The target is a TfoX/Sxy family protein from Paenibacillus sp.

Target sequence: MIGANGKRIRNMGDVGARWLASVGITTLEELAAVGSVEAYWRIREKHDGVNIVALYAMEGALLDMHWNELPPEVKDALHEQVGYRPKTKRTKVGSRPDGTSRM

Starting nanobody, numbered sequentially: QVKLQESGGGLVQPGGSLRLSCASSVPISSFSWMGWYRQAPGKQRELVAGISRGGFTYYADSVKGRFTISRDDAKNTVFLQMNSLTTEDTAVYYCNAYDKRRGEEEDYWGQGTQVTVSS

All structures and binding outcomes here are predictions from computed models of the complex, not measurements.

The starting nanobody is the first template, meaning the best design so far, and the first mutant carries p.Tyr58Ser/p.Asp107Glu. The binder's Tyr58, in CDR2, lies against target Glu59 and hydrogen-bonds to target Gln81, while Asp107 in CDR3 has no stable contact. The pair is predicted to weaken binding. Ser58 only grazes the target, Glu107 sits near target Glu73, and the binder shifts, parting its Leu47 from target Val74. Lost ring packing and repulsion between acids may both contribute.

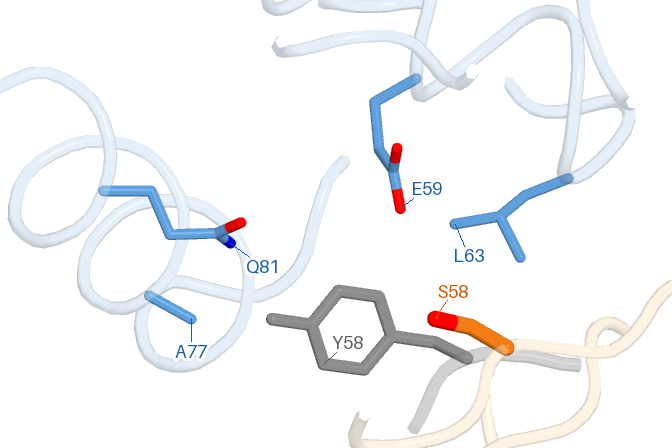
The binder's p.Tyr58Ser with target Glu59, Leu63, Ala77 and Gln81, showing the old side chain in gray, the new in orange and target residues in blue. Throughout, dashed lines are the polar contacts of just the one model drawn; the discussion ignores those that don't recur across predictions.

Next comes p.Ser32Ile/p.Ser52Asp. Ser32 in CDR1 brushes target Met65; Ser52 in CDR2 rests on that methionine and hydrogen-bonds to the backbone of target Leu63. The predicted effect on target engagement is a large reduction from the template. No reliable binding arrangement emerges, perhaps because Ser52's backbone bond depends on a small, well-placed hydroxyl.

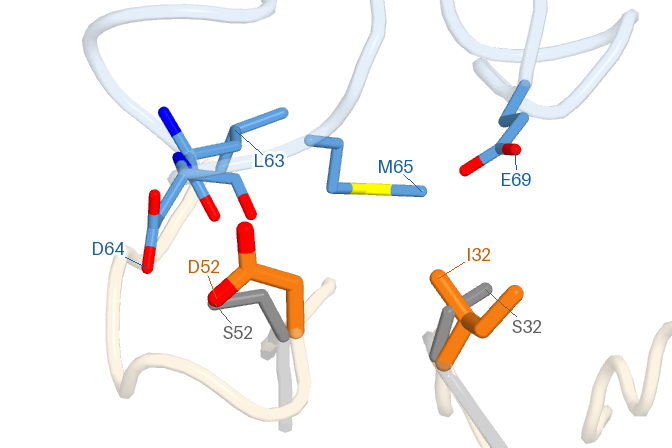
p.Ser52Asp/p.Ser32Ile overlaid on the template's pose, near target Leu63, Asp64 and Met65.

The mutant p.Ser52Ile/p.Lys100Ser/p.Asp107Trp changes the same hydrogen-bonding serine, the unengaged Asp107, and CDR3's Lys100, which skims target Asn68 and Glu69. If tested, it is expected to come out far behind the template. Its placement is uncertain. Isoleucine cannot make the serine's side-chain hydrogen bond, though the other replacements may matter too.

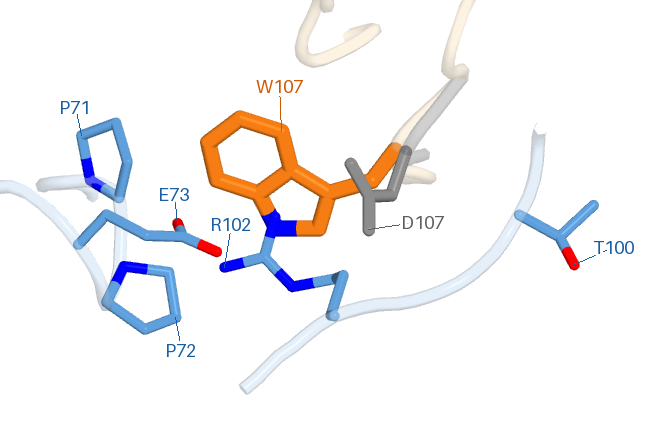
p.Asp107Trp overlaid on the template's pose, near target Pro71, Pro72 and Glu73.

In p.Tyr58Trp/p.Tyr98Phe/p.Tyr108Arg, three tyrosines change. Tyr58 meets target Glu59 and Gln81, Tyr98 in CDR3 lies against target Pro71 and Pro72, and Tyr108, also in CDR3, has no lasting partner. In summary, the prediction is a setback. The binder moves, Trp58 meets target Ala77, Phe98 retains only Pro71, and Arg108 stays unengaged. Reduced proline coverage is one possible cause, since aromatic rings pack well against proline.

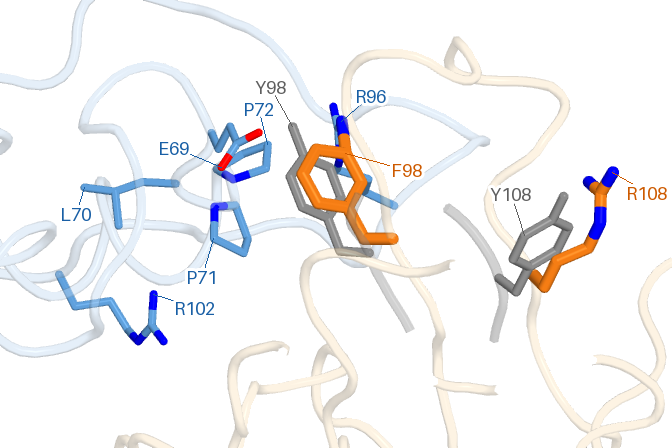
p.Tyr98Phe/p.Tyr108Arg with target Leu70, Pro71 and Pro72.

With p.Ser32Lys/p.Phe56Trp/p.Asp107Phe, CDR2's Phe56, which rests on target Leu63 and Asp64, changes alongside the peripheral Ser32 and Asp107. These replacements are predicted to weaken binding greatly. The complex is too uncertain to interpret, although tryptophan's double ring may fit poorly at position 56.

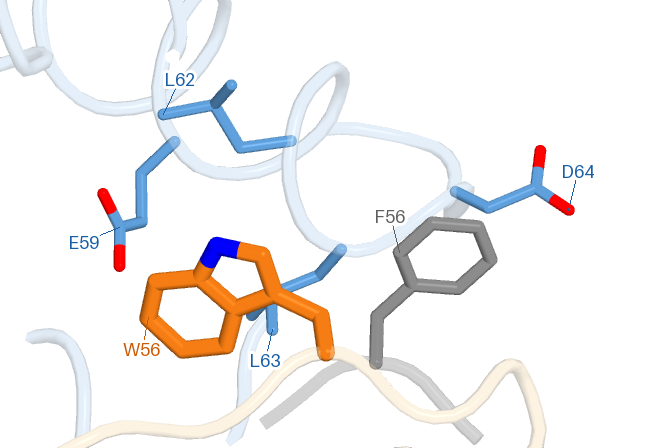
p.Phe56Trp with target Leu62, Leu63 and Asp64.

The mutant p.Tyr98Ser/p.Asp107Ser/p.Tyr108Leu is confined to CDR3; of these residues, only Tyr98 has steady partners, the target's two prolines. Modelled engagement is reduced relative to the template. None of the new residues holds a contact. As the binder shifts, its Lys100 reaches target Glu69, but its Tyr58 loses the bond to target Gln81. Serine is probably too short to cover the prolines.

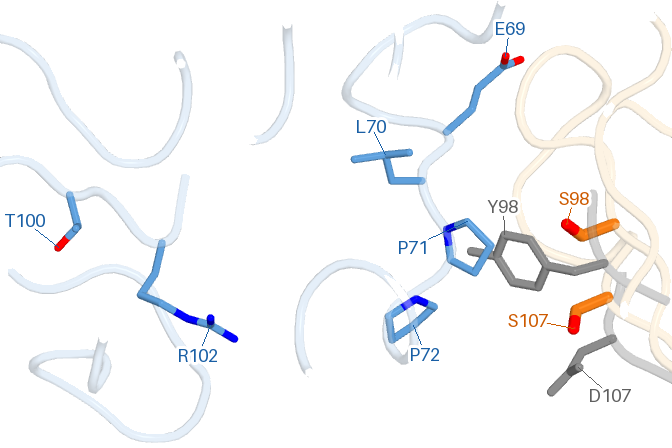
p.Tyr98Ser/p.Asp107Ser with target Leu70, Pro71 and Pro72.

Next, p.Tyr58His/p.Tyr98Ser/p.Lys100Tyr alters the tyrosine bonded to target Gln81, the tyrosine on the prolines, and the lysine skirting target Asn68 and Glu69. It is predicted to finish far behind the template. The model finds no dependable fit, plausibly because two separate aromatic contacts are disturbed at once.

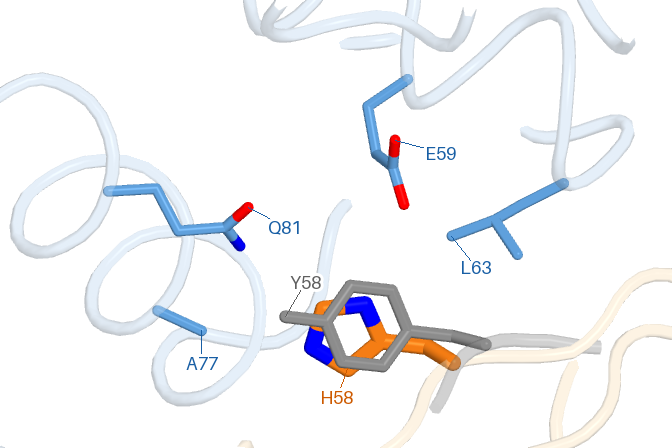
p.Tyr58His with target Glu59, Leu63, Ala77 and Gln81.

The combination p.Ser32Asn/p.Phe56Leu/p.Tyr58His replaces the serine beside target Met65 and the CDR2 rings facing target Leu63 and Glu59. The computed verdict is a major setback. The binder's position is unresolved; shrinking both rings may leave CDR2 too little surface to pack with.

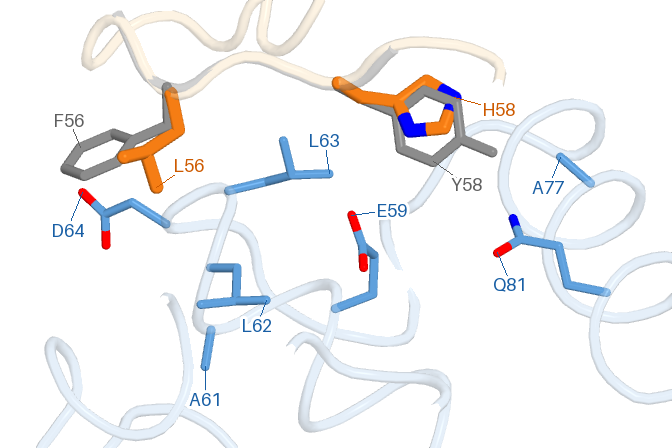
p.Phe56Leu/p.Tyr58His overlaid on the template's pose, near target Glu59, Leu63, Asp64 and Gln81.

In p.Ser32Glu/p.Tyr98Phe/p.Tyr108Leu, Tyr98 loses its hydroxyl at the target's prolines, while the lightly engaged Ser32 and the free Tyr108 also change. This is predicted to weaken binding sharply. No trustworthy complex forms in the model, and the old contacts do not explain so large a loss.

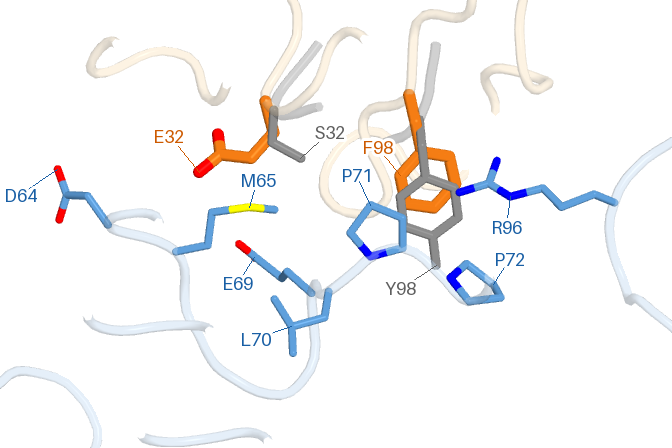
p.Tyr98Phe/p.Ser32Glu with target Asp64, Met65, Glu69, Pro71 and Pro72.

The mutant p.Ser32Gly/p.Phe56Trp/p.Tyr98Gly removes the side chains facing target Met65 and the prolines, and enlarges the ring on target Leu63. Predicted engagement falls far below the template's. The docking is uncertain. Glycine offers no side chain for packing and may make both loops more flexible.

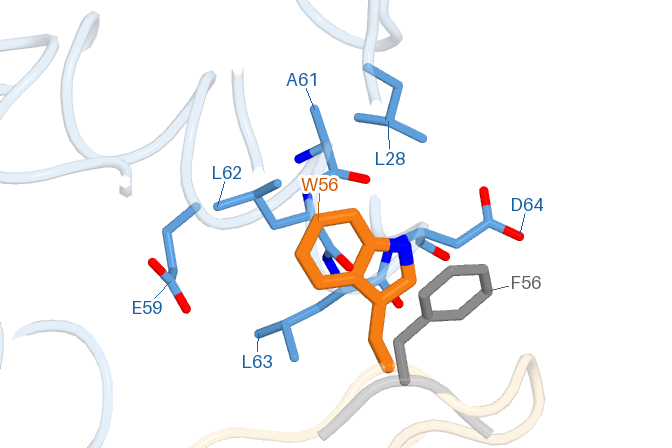
p.Phe56Trp overlaid on the template's pose, near target Leu62, Leu63 and Asp64.

Within CDR2, p.Ser52Thr/p.Phe56Ile changes the serine bonded to target Leu63's backbone and the ring lying on that same leucine. If tested, it is expected to trail the template by a wide margin. No convincing placement appears. Threonine keeps a hydroxyl, but both new residues branch near their backbone, which may crowd this spot.

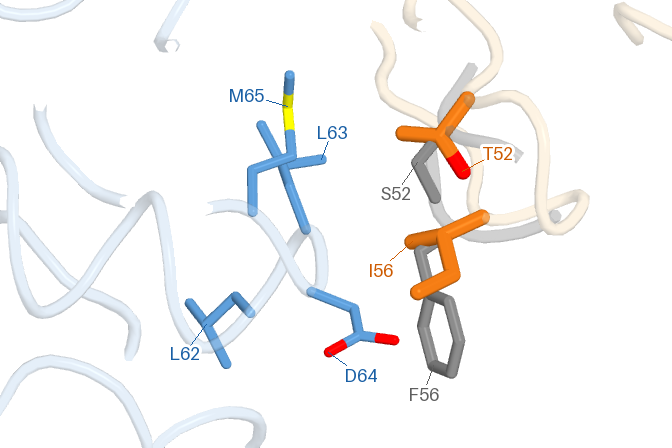
p.Phe56Ile/p.Ser52Thr with target Leu62, Leu63, Asp64 and Met65.

With p.Ser32Val/p.Phe56Thr/p.Asp107Tyr, the ring on target Leu63 and Asp64 changes along with the marginal Ser32 and unpartnered Asp107. Overall, the forecast is a severe setback. The complex is poorly defined. Threonine may be too short to reach the leucine, though every mutant altering Ser32 has also fared this badly.

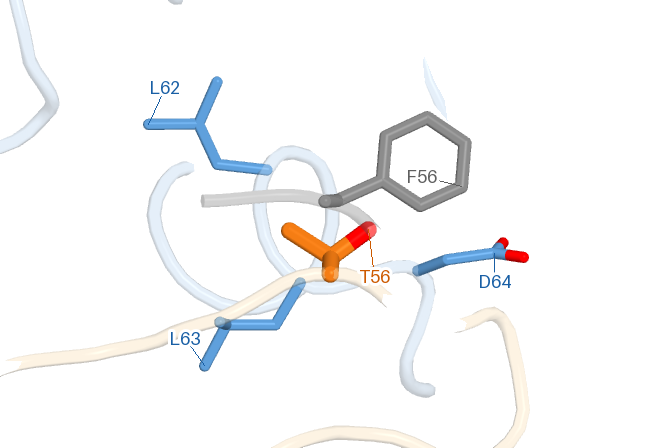
p.Phe56Thr with target Leu62, Leu63 and Asp64.

The pair p.Phe56Tyr/p.Asp107Tyr leaves Ser32 alone, adding a hydroxyl to the ring on target Leu63 and a ring at the unengaged position 107. It is predicted to weaken binding substantially. The model cannot settle the binder, and the template's contacts offer no clear reason.

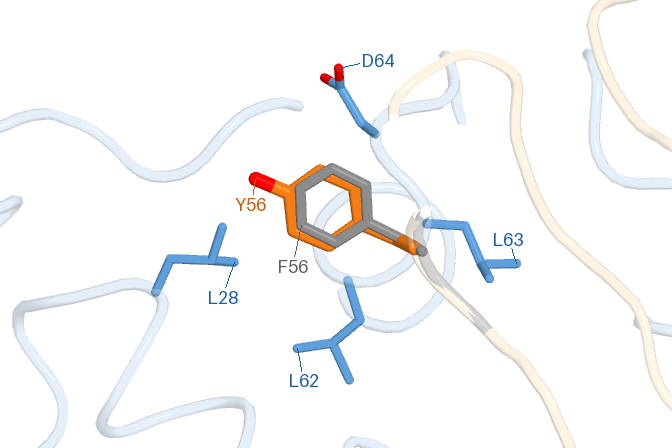
p.Phe56Tyr with target Leu28, Leu62, Leu63 and Asp64.

Next, p.Ser52Asn/p.Tyr58Phe/p.Tyr108His alters the residues hydrogen-bonded to target Leu63 and Gln81, plus the free Tyr108. Computed engagement is much reduced relative to the template. No credible arrangement is found. Aspartate, isoleucine, threonine and asparagine at position 52 have all accompanied large losses, suggesting little room for anything bigger than serine.

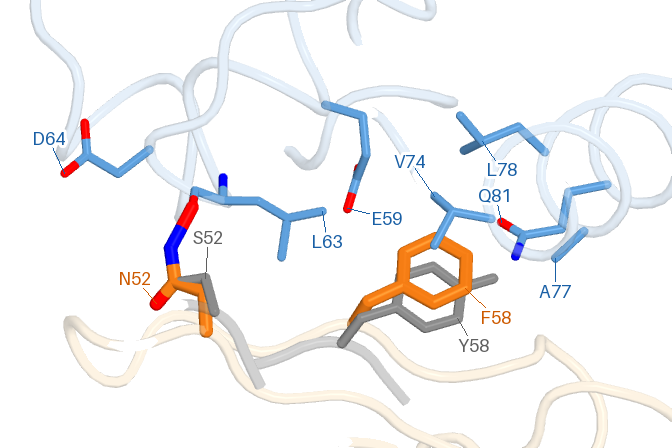
p.Tyr58Phe/p.Ser52Asn with target Glu59, Leu63, Asp64 and Gln81.

In p.Thr57Ala/p.Tyr58Trp/p.Glu105Val, CDR2's Thr57 grazes target Leu63, Tyr58 meets target Glu59 and Gln81, and CDR3's Glu105 has no stable partner. The mutant is predicted to come out ahead, and it becomes the template. Ala57 still just brushes Leu63, Val105 stays free, and Trp58 rests on target Ala77. The binder shifts: its framework Tyr37 gains a hydrogen bond to target Glu73, while its Leu47 leaves target Val74. The new seating may explain the gain, but Trp58 also appeared in a losing mutant, so its companions seem to matter.

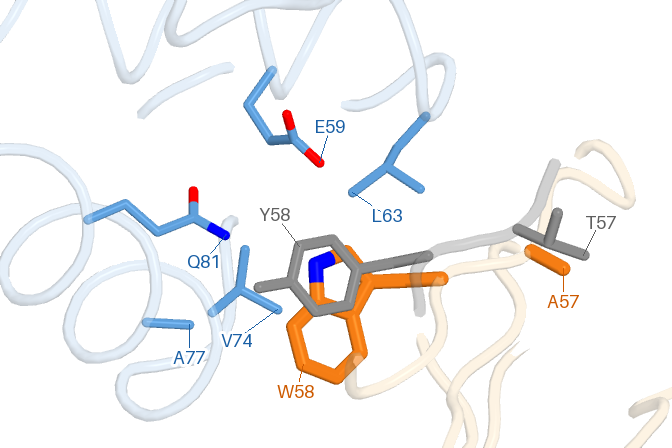
p.Tyr58Trp/p.Thr57Ala with target Glu59, Leu63, Val74, Ala77 and Gln81.

On this template, p.Phe56Trp/p.Tyr98Phe changes the rings on target Leu63 and on the prolines. In summary, a large setback is predicted. The binding geometry is unresolved. Both replacements have appeared only in losing mutants, so either could be responsible.

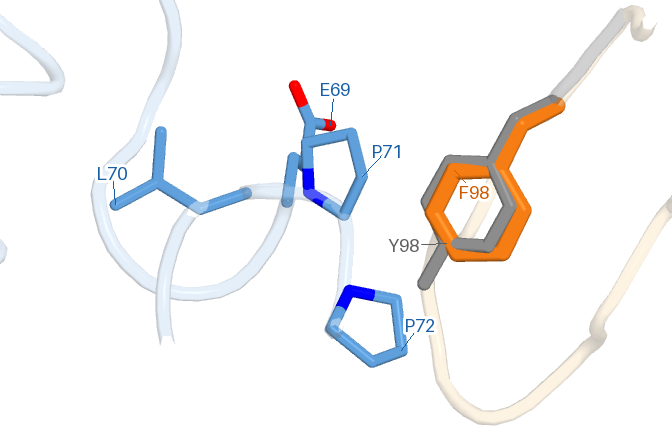
p.Tyr98Phe with target Glu69, Leu70, Pro71 and Pro72.

The mutant p.Trp33Arg/p.Trp58Phe replaces CDR1's Trp33, which lies against target Met65, Pro71 and Val74, and Trp58, which rests on target Ala77. It is predicted to weaken binding greatly. No well-defined complex results. Arginine would bring a charge onto a nonpolar patch, a likely penalty, and the smaller ring at position 58 may add to it.

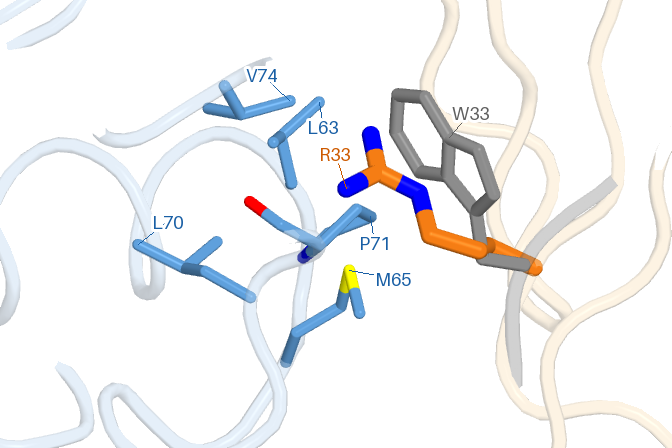
p.Trp33Arg overlaid on the template's pose, near target Met65, Pro71 and Val74.

With p.Phe56Lys/p.Asp107Tyr/p.Tyr108Arg, the ring on target Leu63 and Asp64 changes together with two unengaged CDR3 residues. Predicted engagement improves relative to the template, and all three replacements are carried forward. Lys56 packs against Leu63, Tyr107 hydrogen-bonds to target Glu73, and Arg108 remains free. The binder's Trp58 also reaches target Val74, and its Tyr98 bonds to the backbone of target Glu69. Lysine's flexible carbon chain can cover a leucine, and added positive charge may suit this acidic surface. Tyr107 and Arg108 each appeared in losing mutants, however, so the credit belongs to the combination.

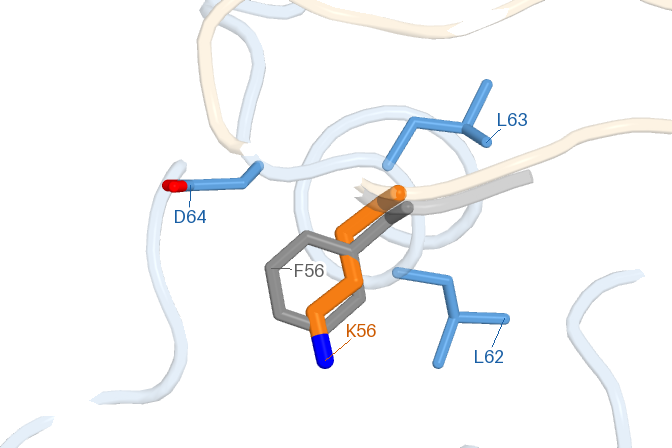
p.Phe56Lys with target Leu62, Leu63 and Asp64.

The pair p.Trp33Phe/p.Val105Glu shrinks the ring that now meets target Leu63, Met65, Pro71 and Val74, and restores glutamate at the unengaged position 105. If tested, it is expected to come out ahead, so it becomes the template. Phe33 keeps Met65 and Pro71, Glu105 rests on target Pro72, and the binder's Tyr107 now packs against target Glu73, although its Tyr98 loses the new backbone bond. A smaller, still nonpolar ring may let CDR3 settle closer, but the two replacements cannot be separated.

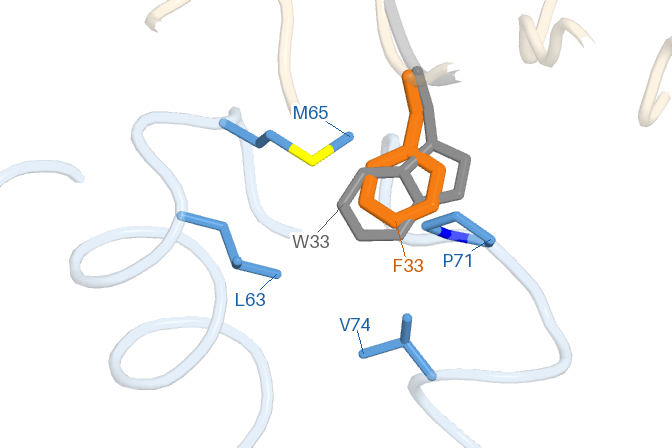
p.Trp33Phe with target Leu63, Met65, Pro71 and Val74.

This last template is the best design overall, with a confidently modelled interface and far better predicted binding than the start. It carries p.Trp33Phe/p.Phe56Lys/p.Thr57Ala/p.Tyr58Trp/p.Asp107Tyr/p.Tyr108Arg.

Final nanobody: QVKLQESGGGLVQPGGSLRLSCASSVPISSFSFMGWYRQAPGKQRELVAGISRGGKAWYADSVKGRFTISRDDAKNTVFLQMNSLTTEDTAVYYCNAYDKRRGEEEYRWGQGTQVTVSS

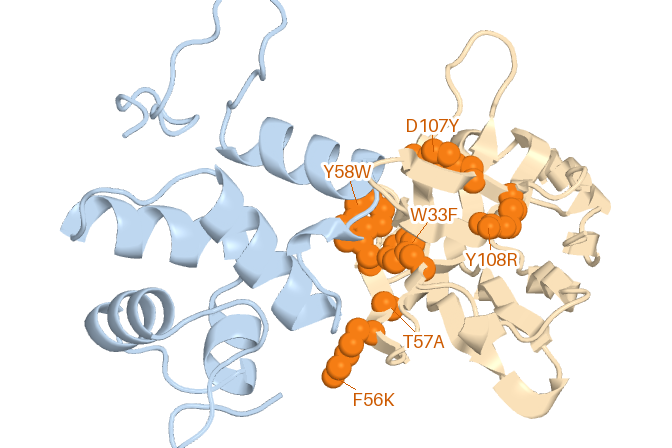
The whole final complex, with the target pale blue, the binder pale orange and side chains that differ from the start as orange spheres.

The predictions favor a binder that covers the target's nonpolar residues from Leu62 to Val74 and offers hydrogen bonds to Glu73 and the Leu63 backbone. Binder position 33 suits an uncharged aromatic on target Met65 and Pro71, and position 52 a serine for the backbone bond. In the best combination, Lys56 lies along target Leu62 and Leu63, and Trp58 covers target Leu63 and Val74. Tyrosine is favored at position 98, over target Leu70, Pro71 and Pro72, with the binder's Glu105 also on Pro72. The binder's Tyr37 and Tyr107 donate hydrogen bonds to target Glu73, against which its Leu47 packs.

The predictions argue against changing the binder's Ser32, Ser52 or Tyr98, putting a charge at position 33, shrinking position 58, or placing an acid near target Glu73. At position 56, tryptophan, tyrosine, leucine, isoleucine and threonine all accompany large predicted losses. The binder's Lys100 ends up near target Lys75, a possible repulsion that remains unresolved. Because no replacement is tried alone, these preferences are best read as what the models favor in combination.